Side-chain changes in a minibinder for a DsrE/DsrF-like protein

The target was a DsrE/DsrF-like family protein from Bacillota, possibly a single domain of it. All structures and binding changes described here were computed, and none was observed in an experiment.

Target sequence: MDYTEYRVIFHIDERSKWKLLLGNVENLLQAADSHDDCQSITVEVLANSEAVLEYAPARSAGSYSAQMAGLHQRGVTFAACRNAMKGNGLTETDLEDFVVAVPAGVMELVKRQAQGYGYIKP

Starting binder: SAEAARARAIRRVRTEVKNHKRQVIEQAETMIEDGDDSPVAIRKLRFHVRAYEAKVAELRGLL

Predicted complex (target, then binder):
Amino acid sequence: MDYTEYRVIFHIDERSKWKLLLGNVENLLQAADSHDDCQSITVEVLANSEAVLEYAPARSAGSYSAQMAGLHQRGVTFAACRNAMKGNGLTETDLEDFVVAVPAGVMELVKRQAQGYGYIKP
Amino acid sequence: SAEAARARAIRRVRTEVKNHKRQVIEQAETMIEDGDDSPVAIRKLRFHVRAYEAKVAELRGLL
């Protein structure tokens, strides 16, 4: 039986889109769990612009912390663009422990797509 | 069936182990790229290693 490895990077740069994005990630993981031909799925969520503020509990407008932590337990990578962090006055100490800072969000998007990641912007 | 459900759970957790290992690697790579040896960077690296260890233990419990 042949199995497929799927890789996806979700891109969010609007703070108001977090609910939709996280719901889409949950739906994707559930679908992958149900498909017998899915060998693995790798999911990254990259936040640029003001979307990075939801990674910082003290600056968060919504209450997504528990939902993100659960998805991280499922293996989802939550990445923050370091340039966007600087633009919003954030340092790594402000962010949830599971968040990975990347030097430049645009380069991360390019790198992941070159590695065979599908690109989704909700 | 119970056996099919167990097989799906093992496949899922193997994927989670792989993805947590990737997160350890990416934190370390970011630290190299930025020249960042700060206490906060090291604490985040340790966090990812512990999350990876926990997921490996979960897989072991299924096998």
């Amino acid at each position: 039986m042949d199995y497929t490895e799927y890789r996806v990077i979700f891109h969010i740069d609007e703070r108001s889109k977090w609910k939709l994005l996280l719901g889409n990630v949950e739906n994707l993981l559930q679908a992958a769990d149900s498909h017998d031909d899915c060998q693995s799925i790798t999911v990254e969520v990259l936040a640029n612009s003001e979307a990075v503020l939801e990674y910082a509990p003290a600056r968060s407008a919504g209450s997504y912390s528990a939902q993100m932590a659960g998805l991280h337990q499922r293996g989802v990578t939550f990445a923050a663009c370091r340039n966007a962090m600087k633009g919003n006055g954030l340092t790594e100490t402000d962010l949830e422990d599971f968040v990975v800072a990347v030097p430049a969000g645009v380069m991360e998007l390019v790198k992941r797509q070159a590695q065979g990641y599908g690109y989704i912007k909700p | 069936s119970a056996e099919a459900a167990r097989a799906r759970a093992i496949r899922r957790v193997r994927t989670e182990v792989k993805n947590h290992k990737r997160q350890v690697i990416e934190q370390a790579e970011t630290m190299i790229e930025d020249g960042d040896d700060s206490p906060v960077a090291i604490r985040k690296l340790r966090f990812h290693v512990r999350a990876y260890e926990a997921k490996v233990a979960e897989l072991r419990g299924l096998l």

The starting design was a 63-residue minibinder with two helices joined by a loop. Its first helix lay across the target's strand residues S40 to T42 and the stretch from H72 to T77, making many hydrogen bonds to exposed backbone. Its second helix rested against the target's E92 to V99 and reached back to H72 and Q73. Each variant was built on the best design so far, initially this one, and compared with it.

1. After V to T at position 40, the binder was predicted to hold the target about as tightly as the starting design did. Both side chains, in the second helix, packed against the target's T93. They have nearly the same shape, which may explain the tolerance. The substitution was not kept.

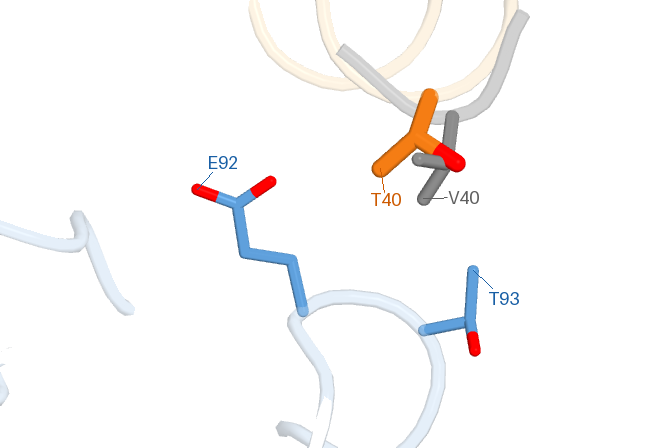
V to T at binder position 40 near the target's E92 and T93, with the old side chain gray, the new one orange and target residues blue. Throughout, dashed lines are the polar contacts of just the one model drawn; the discussion ignores those that don't recur across predictions.

2. Carrying D to N at position 36, the binder was predicted to bind better than the starting design. The aspartate, in the connecting loop, had sat close to the target's E92, which is also negative. Asparagine is similar in size but neutral, and it only grazed E92, so the gain probably came from relieving repulsion. This became the best design so far.

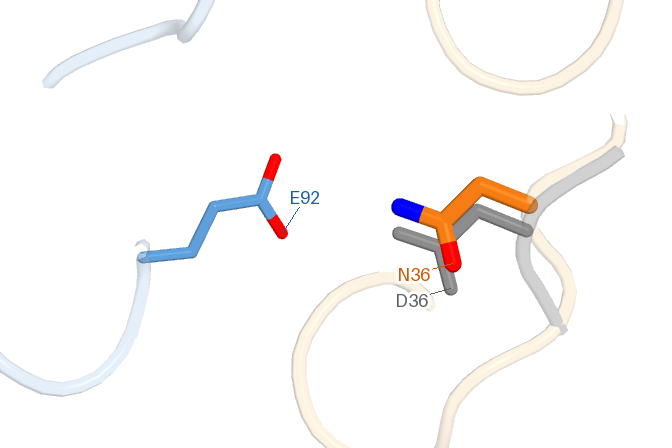
D to N at binder position 36, beside the target's E92.

3. N to D at position 19 was computed to be unfavorable. This first-helix asparagine had hydrogen-bonded to the target's T42 and I41 backbone and packed against T42 and G75. Aspartate retained only the G75 contact. An amide can both donate and accept hydrogen bonds, whereas a carboxylate only accepts, which plausibly mattered here. The variant was dropped.

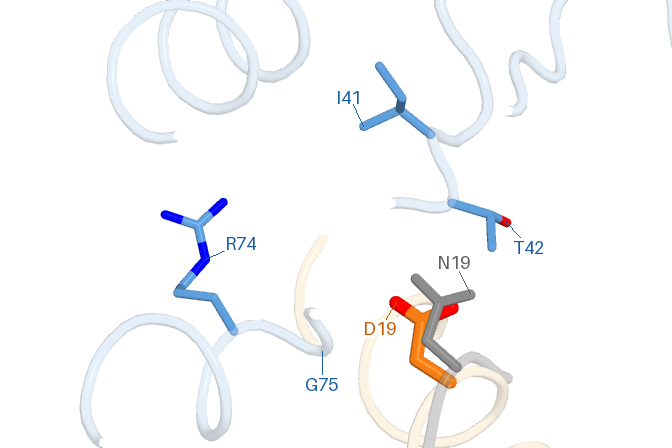
N to D at binder position 19, with the target's I41, T42, R74 and G75.

4. K to S at position 18 was a probable impairment in the model. The lysine had reached from the first helix to form a salt bridge with the target's E5. Serine, short and uncharged, found no lasting contact, and the binder's R22 also came away from the target's T42. Lysine stayed.

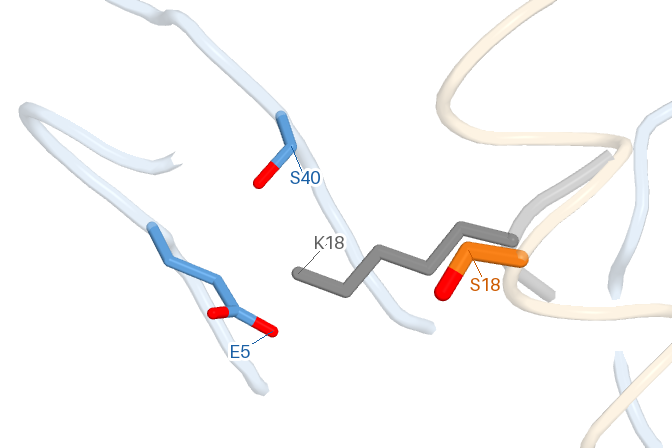
K to S at binder position 18, near the target's E5 and S40.

5. With H to T at position 20, the predicted interaction was weakened. The first-helix histidine had packed against the target's H72 and hydrogen-bonded to the backbone of H72 and Q73. Threonine, apparently too short, scarcely reached them, and the binder's Q23 lost its hold on the target's T77. New hydrogen bonds elsewhere did not compensate, and histidine stayed.

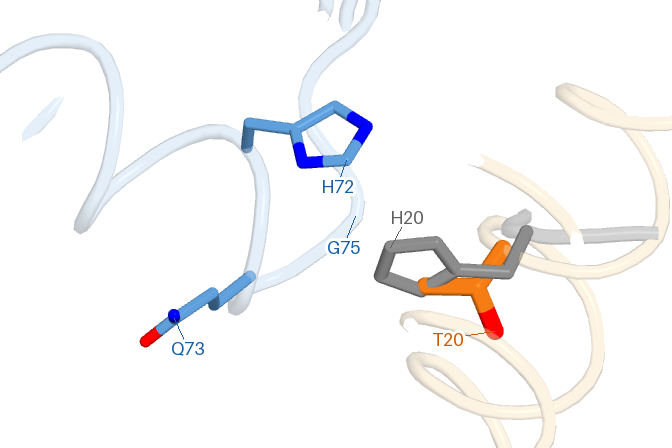
H to T at binder position 20, with the target's H72, Q73 and G75.

6. After H to Y at position 20, the modelled binder held on far more loosely than the best design so far. Tyrosine packed against the target's H72 and G75 and kept the H72 backbone hydrogen bond, but lost the one to Q73. The binder's R11 and N19 also lost hydrogen bonds to target backbone, suggesting that the larger ring disturbed how the helix sat. It was discarded.

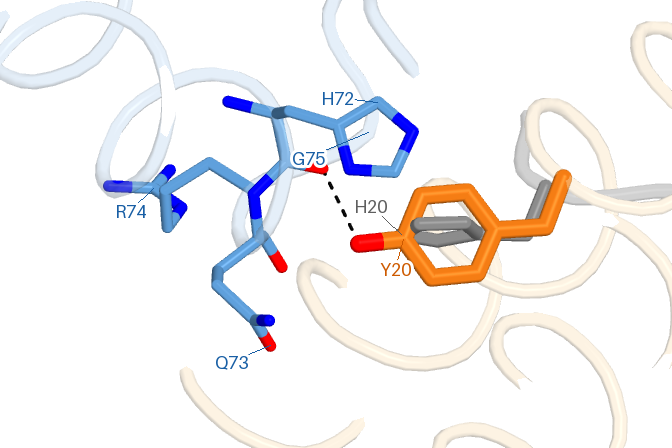
H to Y at binder position 20, beside the target's H72 to G75.

7. Carrying H to N at position 20, the binder was expected to bind worse. Asparagine can sometimes mimic histidine's hydrogen bonding, but here it merely brushed the target's H72, Q73 and G75. No replacement had kept the Q73 backbone hydrogen bond, so the site seemed to need histidine's particular size and geometry. Histidine again stayed.

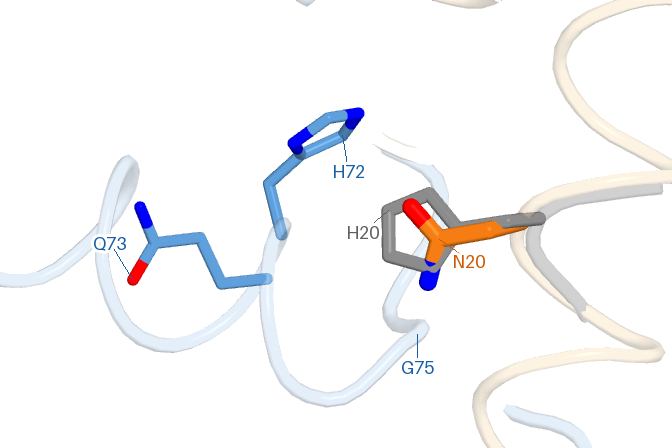
H to N at binder position 20, with the target's H72, Q73 and G75.

8. Q to N at position 23 was predicted to be favorable. The shorter amide, in the first helix, kept its hydrogen bond and packing with the target's T77 but gave up hydrogen bonds to H72 and the G75 and V76 backbone. Meanwhile, the binder's H20 gained packing against the target's Q73 and G75, and its N36 hydrogen-bonded to E92. A closer fit of the neighbors may have outweighed the losses. This became the best design so far.

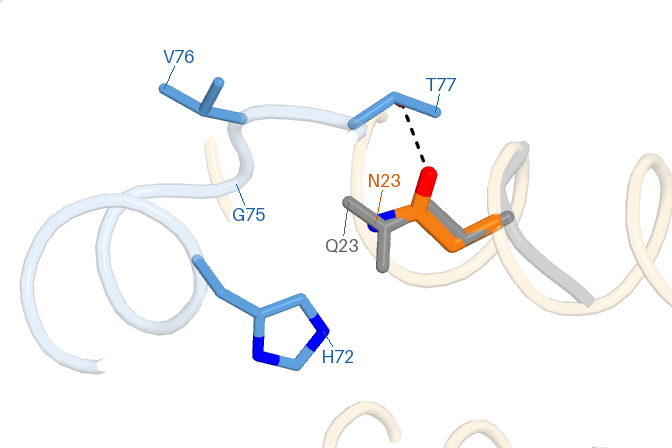
Q to N at binder position 23, with the target's H72, G75, V76 and T77.

9. R to Q at position 12 together with N to T at position 19 was, by prediction, a large impairment. The binder's Q12 left the target's D33 and R74 for S40 and the I41 backbone, while its T19 lost the asparagine's hydrogen bonds. The salt bridge from binder E16 to target R74 also broke. The first helix appeared to have shifted, but neither substitution could be blamed separately. Both were dropped.

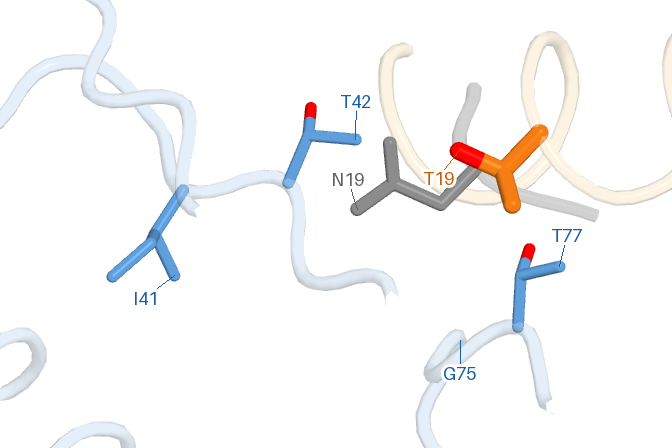
N to T at binder position 19, with the target's I41, T42, G75 and T77.

10. With N to R at position 19, the computed interaction was weakened. Arginine hydrogen-bonded to the backbone of the target's I41 and R74, but brought its positive charge close to R74's. Like aspartate and threonine, it lost the hydrogen bond to T42, which pointed to the value of a compact amide in this spot. It was not kept.

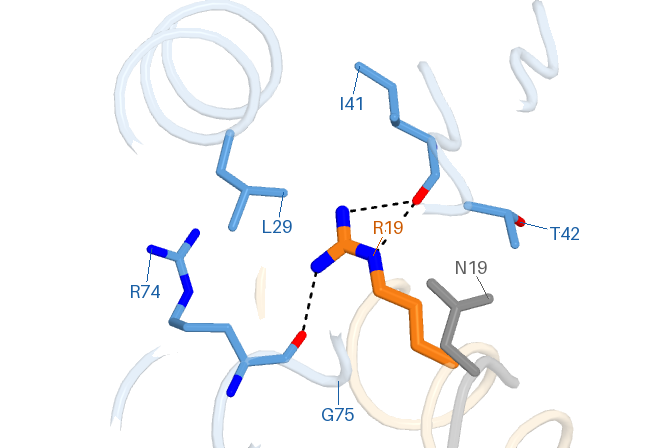
N to R at binder position 19, with the target's I41, T42, R74 and G75.

11. After E to D at position 33, the binder was predicted to hold on about as tightly as before. The glutamate, late in the first helix, had packed against the target's P103 and formed a salt bridge with K111. The shorter aspartate lost the bridge and hardly met P103, so these contacts apparently contributed little. Glutamate stayed.

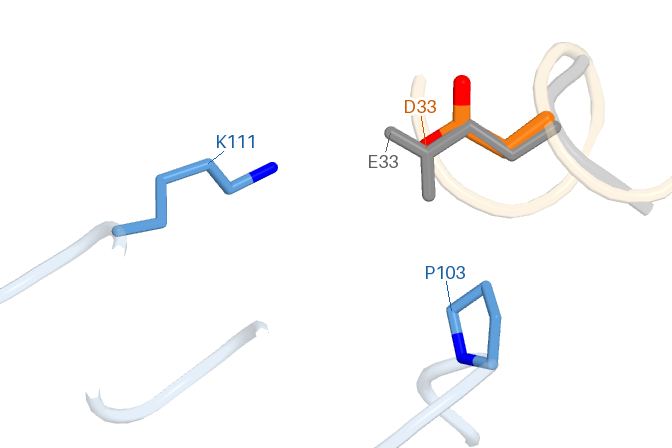
E to D at binder position 33, near the target's P103 and K111.

12. Carrying R to H at position 8 and E to R at position 16, the binder was predicted to bind far worse. In the first helix, R8 had only skimmed the target's D33 and D36, whereas E16 had formed a salt bridge with the target's R74. Reversing that charge could create repulsion, but the model could not place this variant reliably, and the substitutions were not tested separately. Neither was kept.

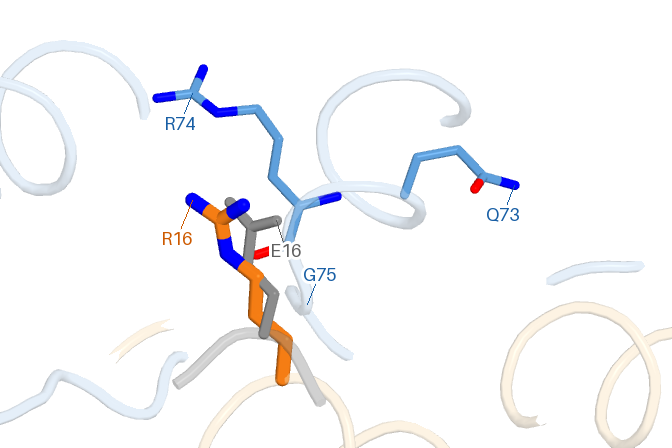
E to R at binder position 16, with the target's Q73, R74 and G75.

13. D to A at position 34 had essentially no predicted effect. Alanine, at the end of the first helix, gave up a salt bridge with the target's R82, while the binder's R22 gained polar contacts with the target's E44, T77 and Y117. Either the bridge was worth little or these gains offset it. The best design so far was unchanged.

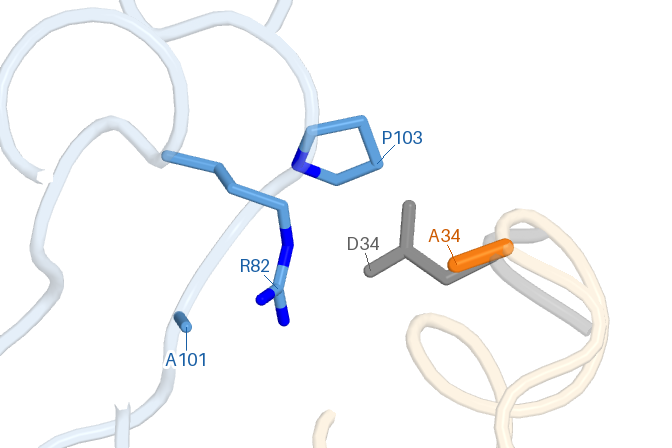
D to A at binder position 34, near the target's R82, A101 and P103.

14. E to M at position 26 together with D to A at position 34 was a probable improvement in the model. The first-helix glutamate had formed a salt bridge with the target's R112 but also sat near its negative E44 and E108. Methionine removed that repulsion, kept the packing against V100 and added packing against T77. The alanine again made no lasting contact and had been neutral alone, so methionine was the likely source of the gain. Both were carried forward.

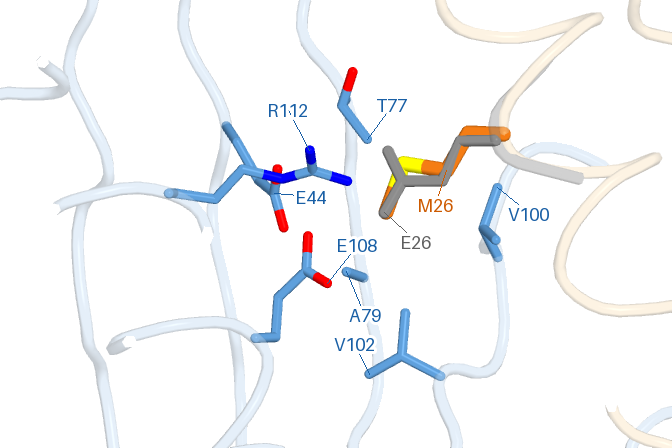
E to M at binder position 26, with the target's E44, T77, V100, E108 and R112.

15. With T to I at position 30 and V to I at position 40, the predicted interaction was preserved. The binder's I30, in the first helix, packed against the target's V102, and its I40 against E92 and T93, just as the old residues had. The extra hydrophobic bulk found no new partners, and neither substitution was kept.

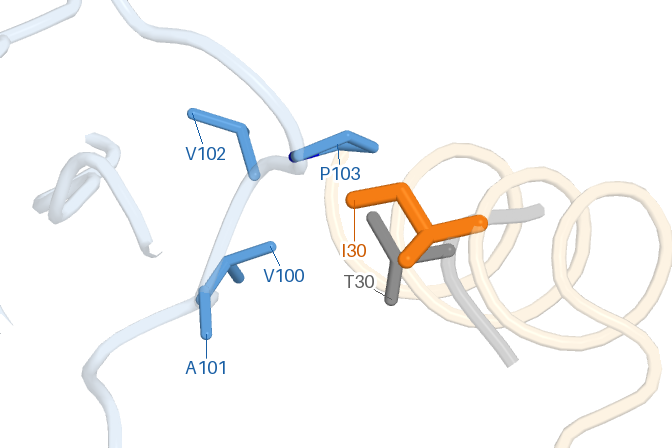
T to I at binder position 30, beside the target's V100 to P103.

16. After R to K at position 43 and A to D at position 51, the modelled binder held on about as tightly as the best design so far. In the second helix, K43 lost the arginine's salt bridge with the target's D97, while D51 gained hydrogen bonds to the target's H72 and Q73. The effects may have cancelled, or both may have been small. The pair was set aside.

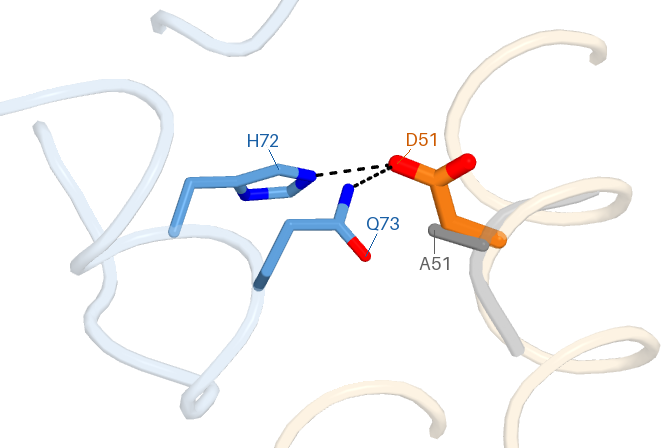
A to D at binder position 51, with the target's H72 and Q73.

17. Carrying T to I at position 30 alone, the binder was expected to bind like the best design so far. Isoleucine again took over threonine's packing against the target's V102. Both are branched near the backbone, and the contact seemed indifferent to the hydroxyl. Threonine stayed.

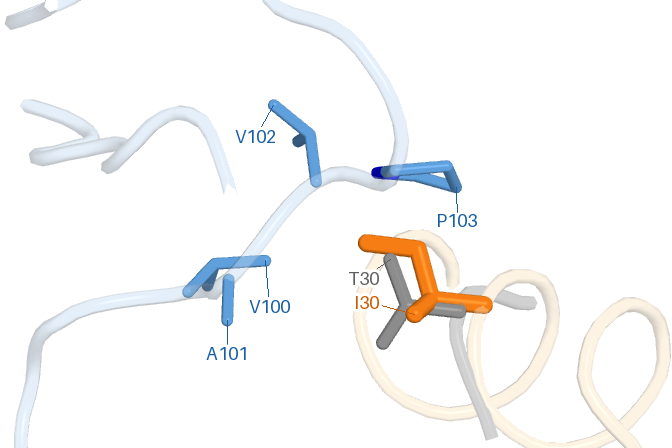
T to I at binder position 30, with the target's V100, A101, V102 and P103.

18. N to D at position 19 together with E to Q at position 33 was computed to be unfavorable. Aspartate again lost the hydrogen bonds to the target's I41 and T42, and the binder's K18 lost its salt bridge with the target's E5. Position 33 stayed at the fringe, near the target's P103. Aspartate had been unfavorable alone, making it the likelier cause. Both were dropped.

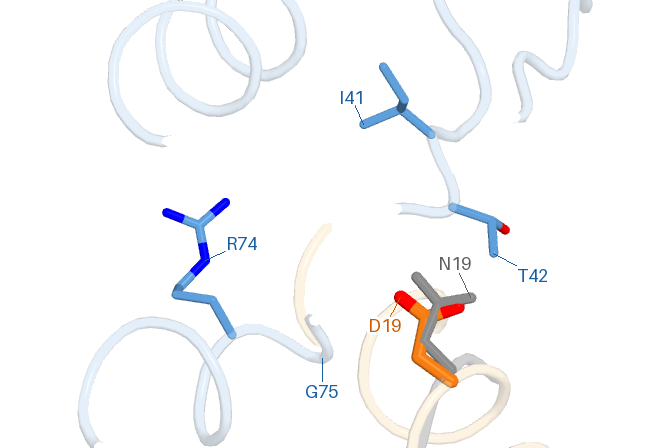
N to D at binder position 19, beside the target's I41, T42, R74 and G75.

19. Q to W at position 27 was predicted to be a large impairment. The first-helix glutamine had only grazed the target's V100, whereas tryptophan packed against V99 and V100. Farther along the helix, however, the binder's R12 left the target's R74, and its T15 traded a backbone hydrogen bond with Q39 for one with I41. The bulky ring may have pushed the helix out of place. It was not kept.

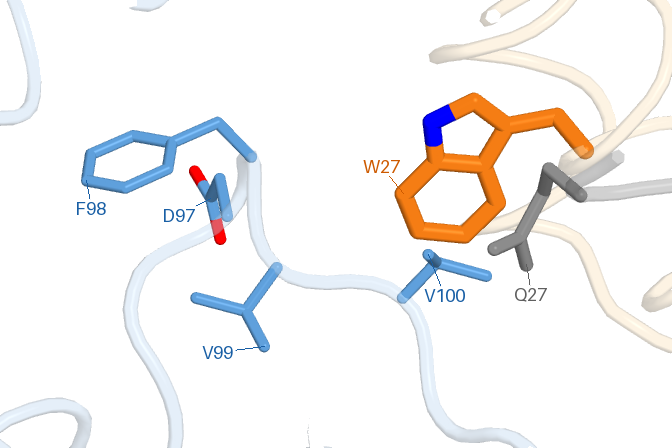
Q to W at binder position 27, beside the target's D97 to V100.

The best design overall was variant 14, which combined Q to N at position 23, E to M at position 26, D to A at position 34 and D to N at position 36. It was predicted to bind far better than the starting design, with a confidently modelled interface.

Final binder: SAEAARARAIRRVRTEVKNHKRNVIMQAETMIEAGNDSPVAIRKLRFHVRAYEAKVAELRGLL

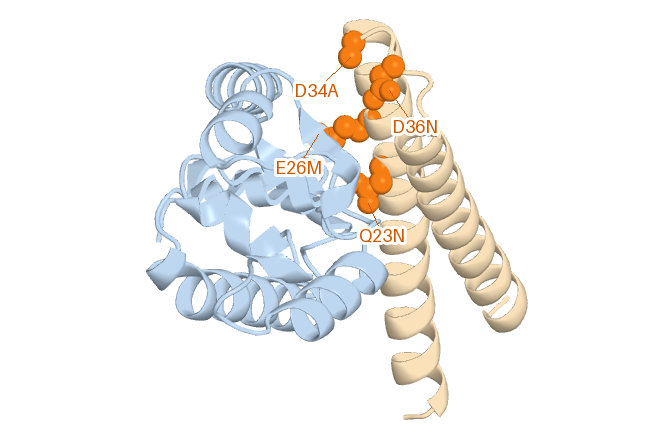
The final complex, with the target pale blue, the binder pale orange and the side chains that differ from the start as orange spheres.

For this target, the predictions favored a precisely fitted polar core on the binder's first helix: asparagine at 19 for the target's I41 and T42, histidine at 20 for H72 and Q73, and a short amide at 23 for T77. They also favored lysine at 18 opposite the target's E5 and, less certainly, glutamate at 16 opposite R74. Near target carboxylates, uncharged side chains did better, with hydrophobic methionine at 26 and asparagine at 36. The binder's K44, F47 and H48 held the second helix against the target, though they were never varied, while positions 30, 33, 34 and 40 tolerated the modest changes tried.

The predictions argued against replacing the binder's N19 or H20, putting acids beside the target's E44, E92 or E108, and adding large aromatic rings at 20 or 27, where extra packing came with lost contacts elsewhere along the helix.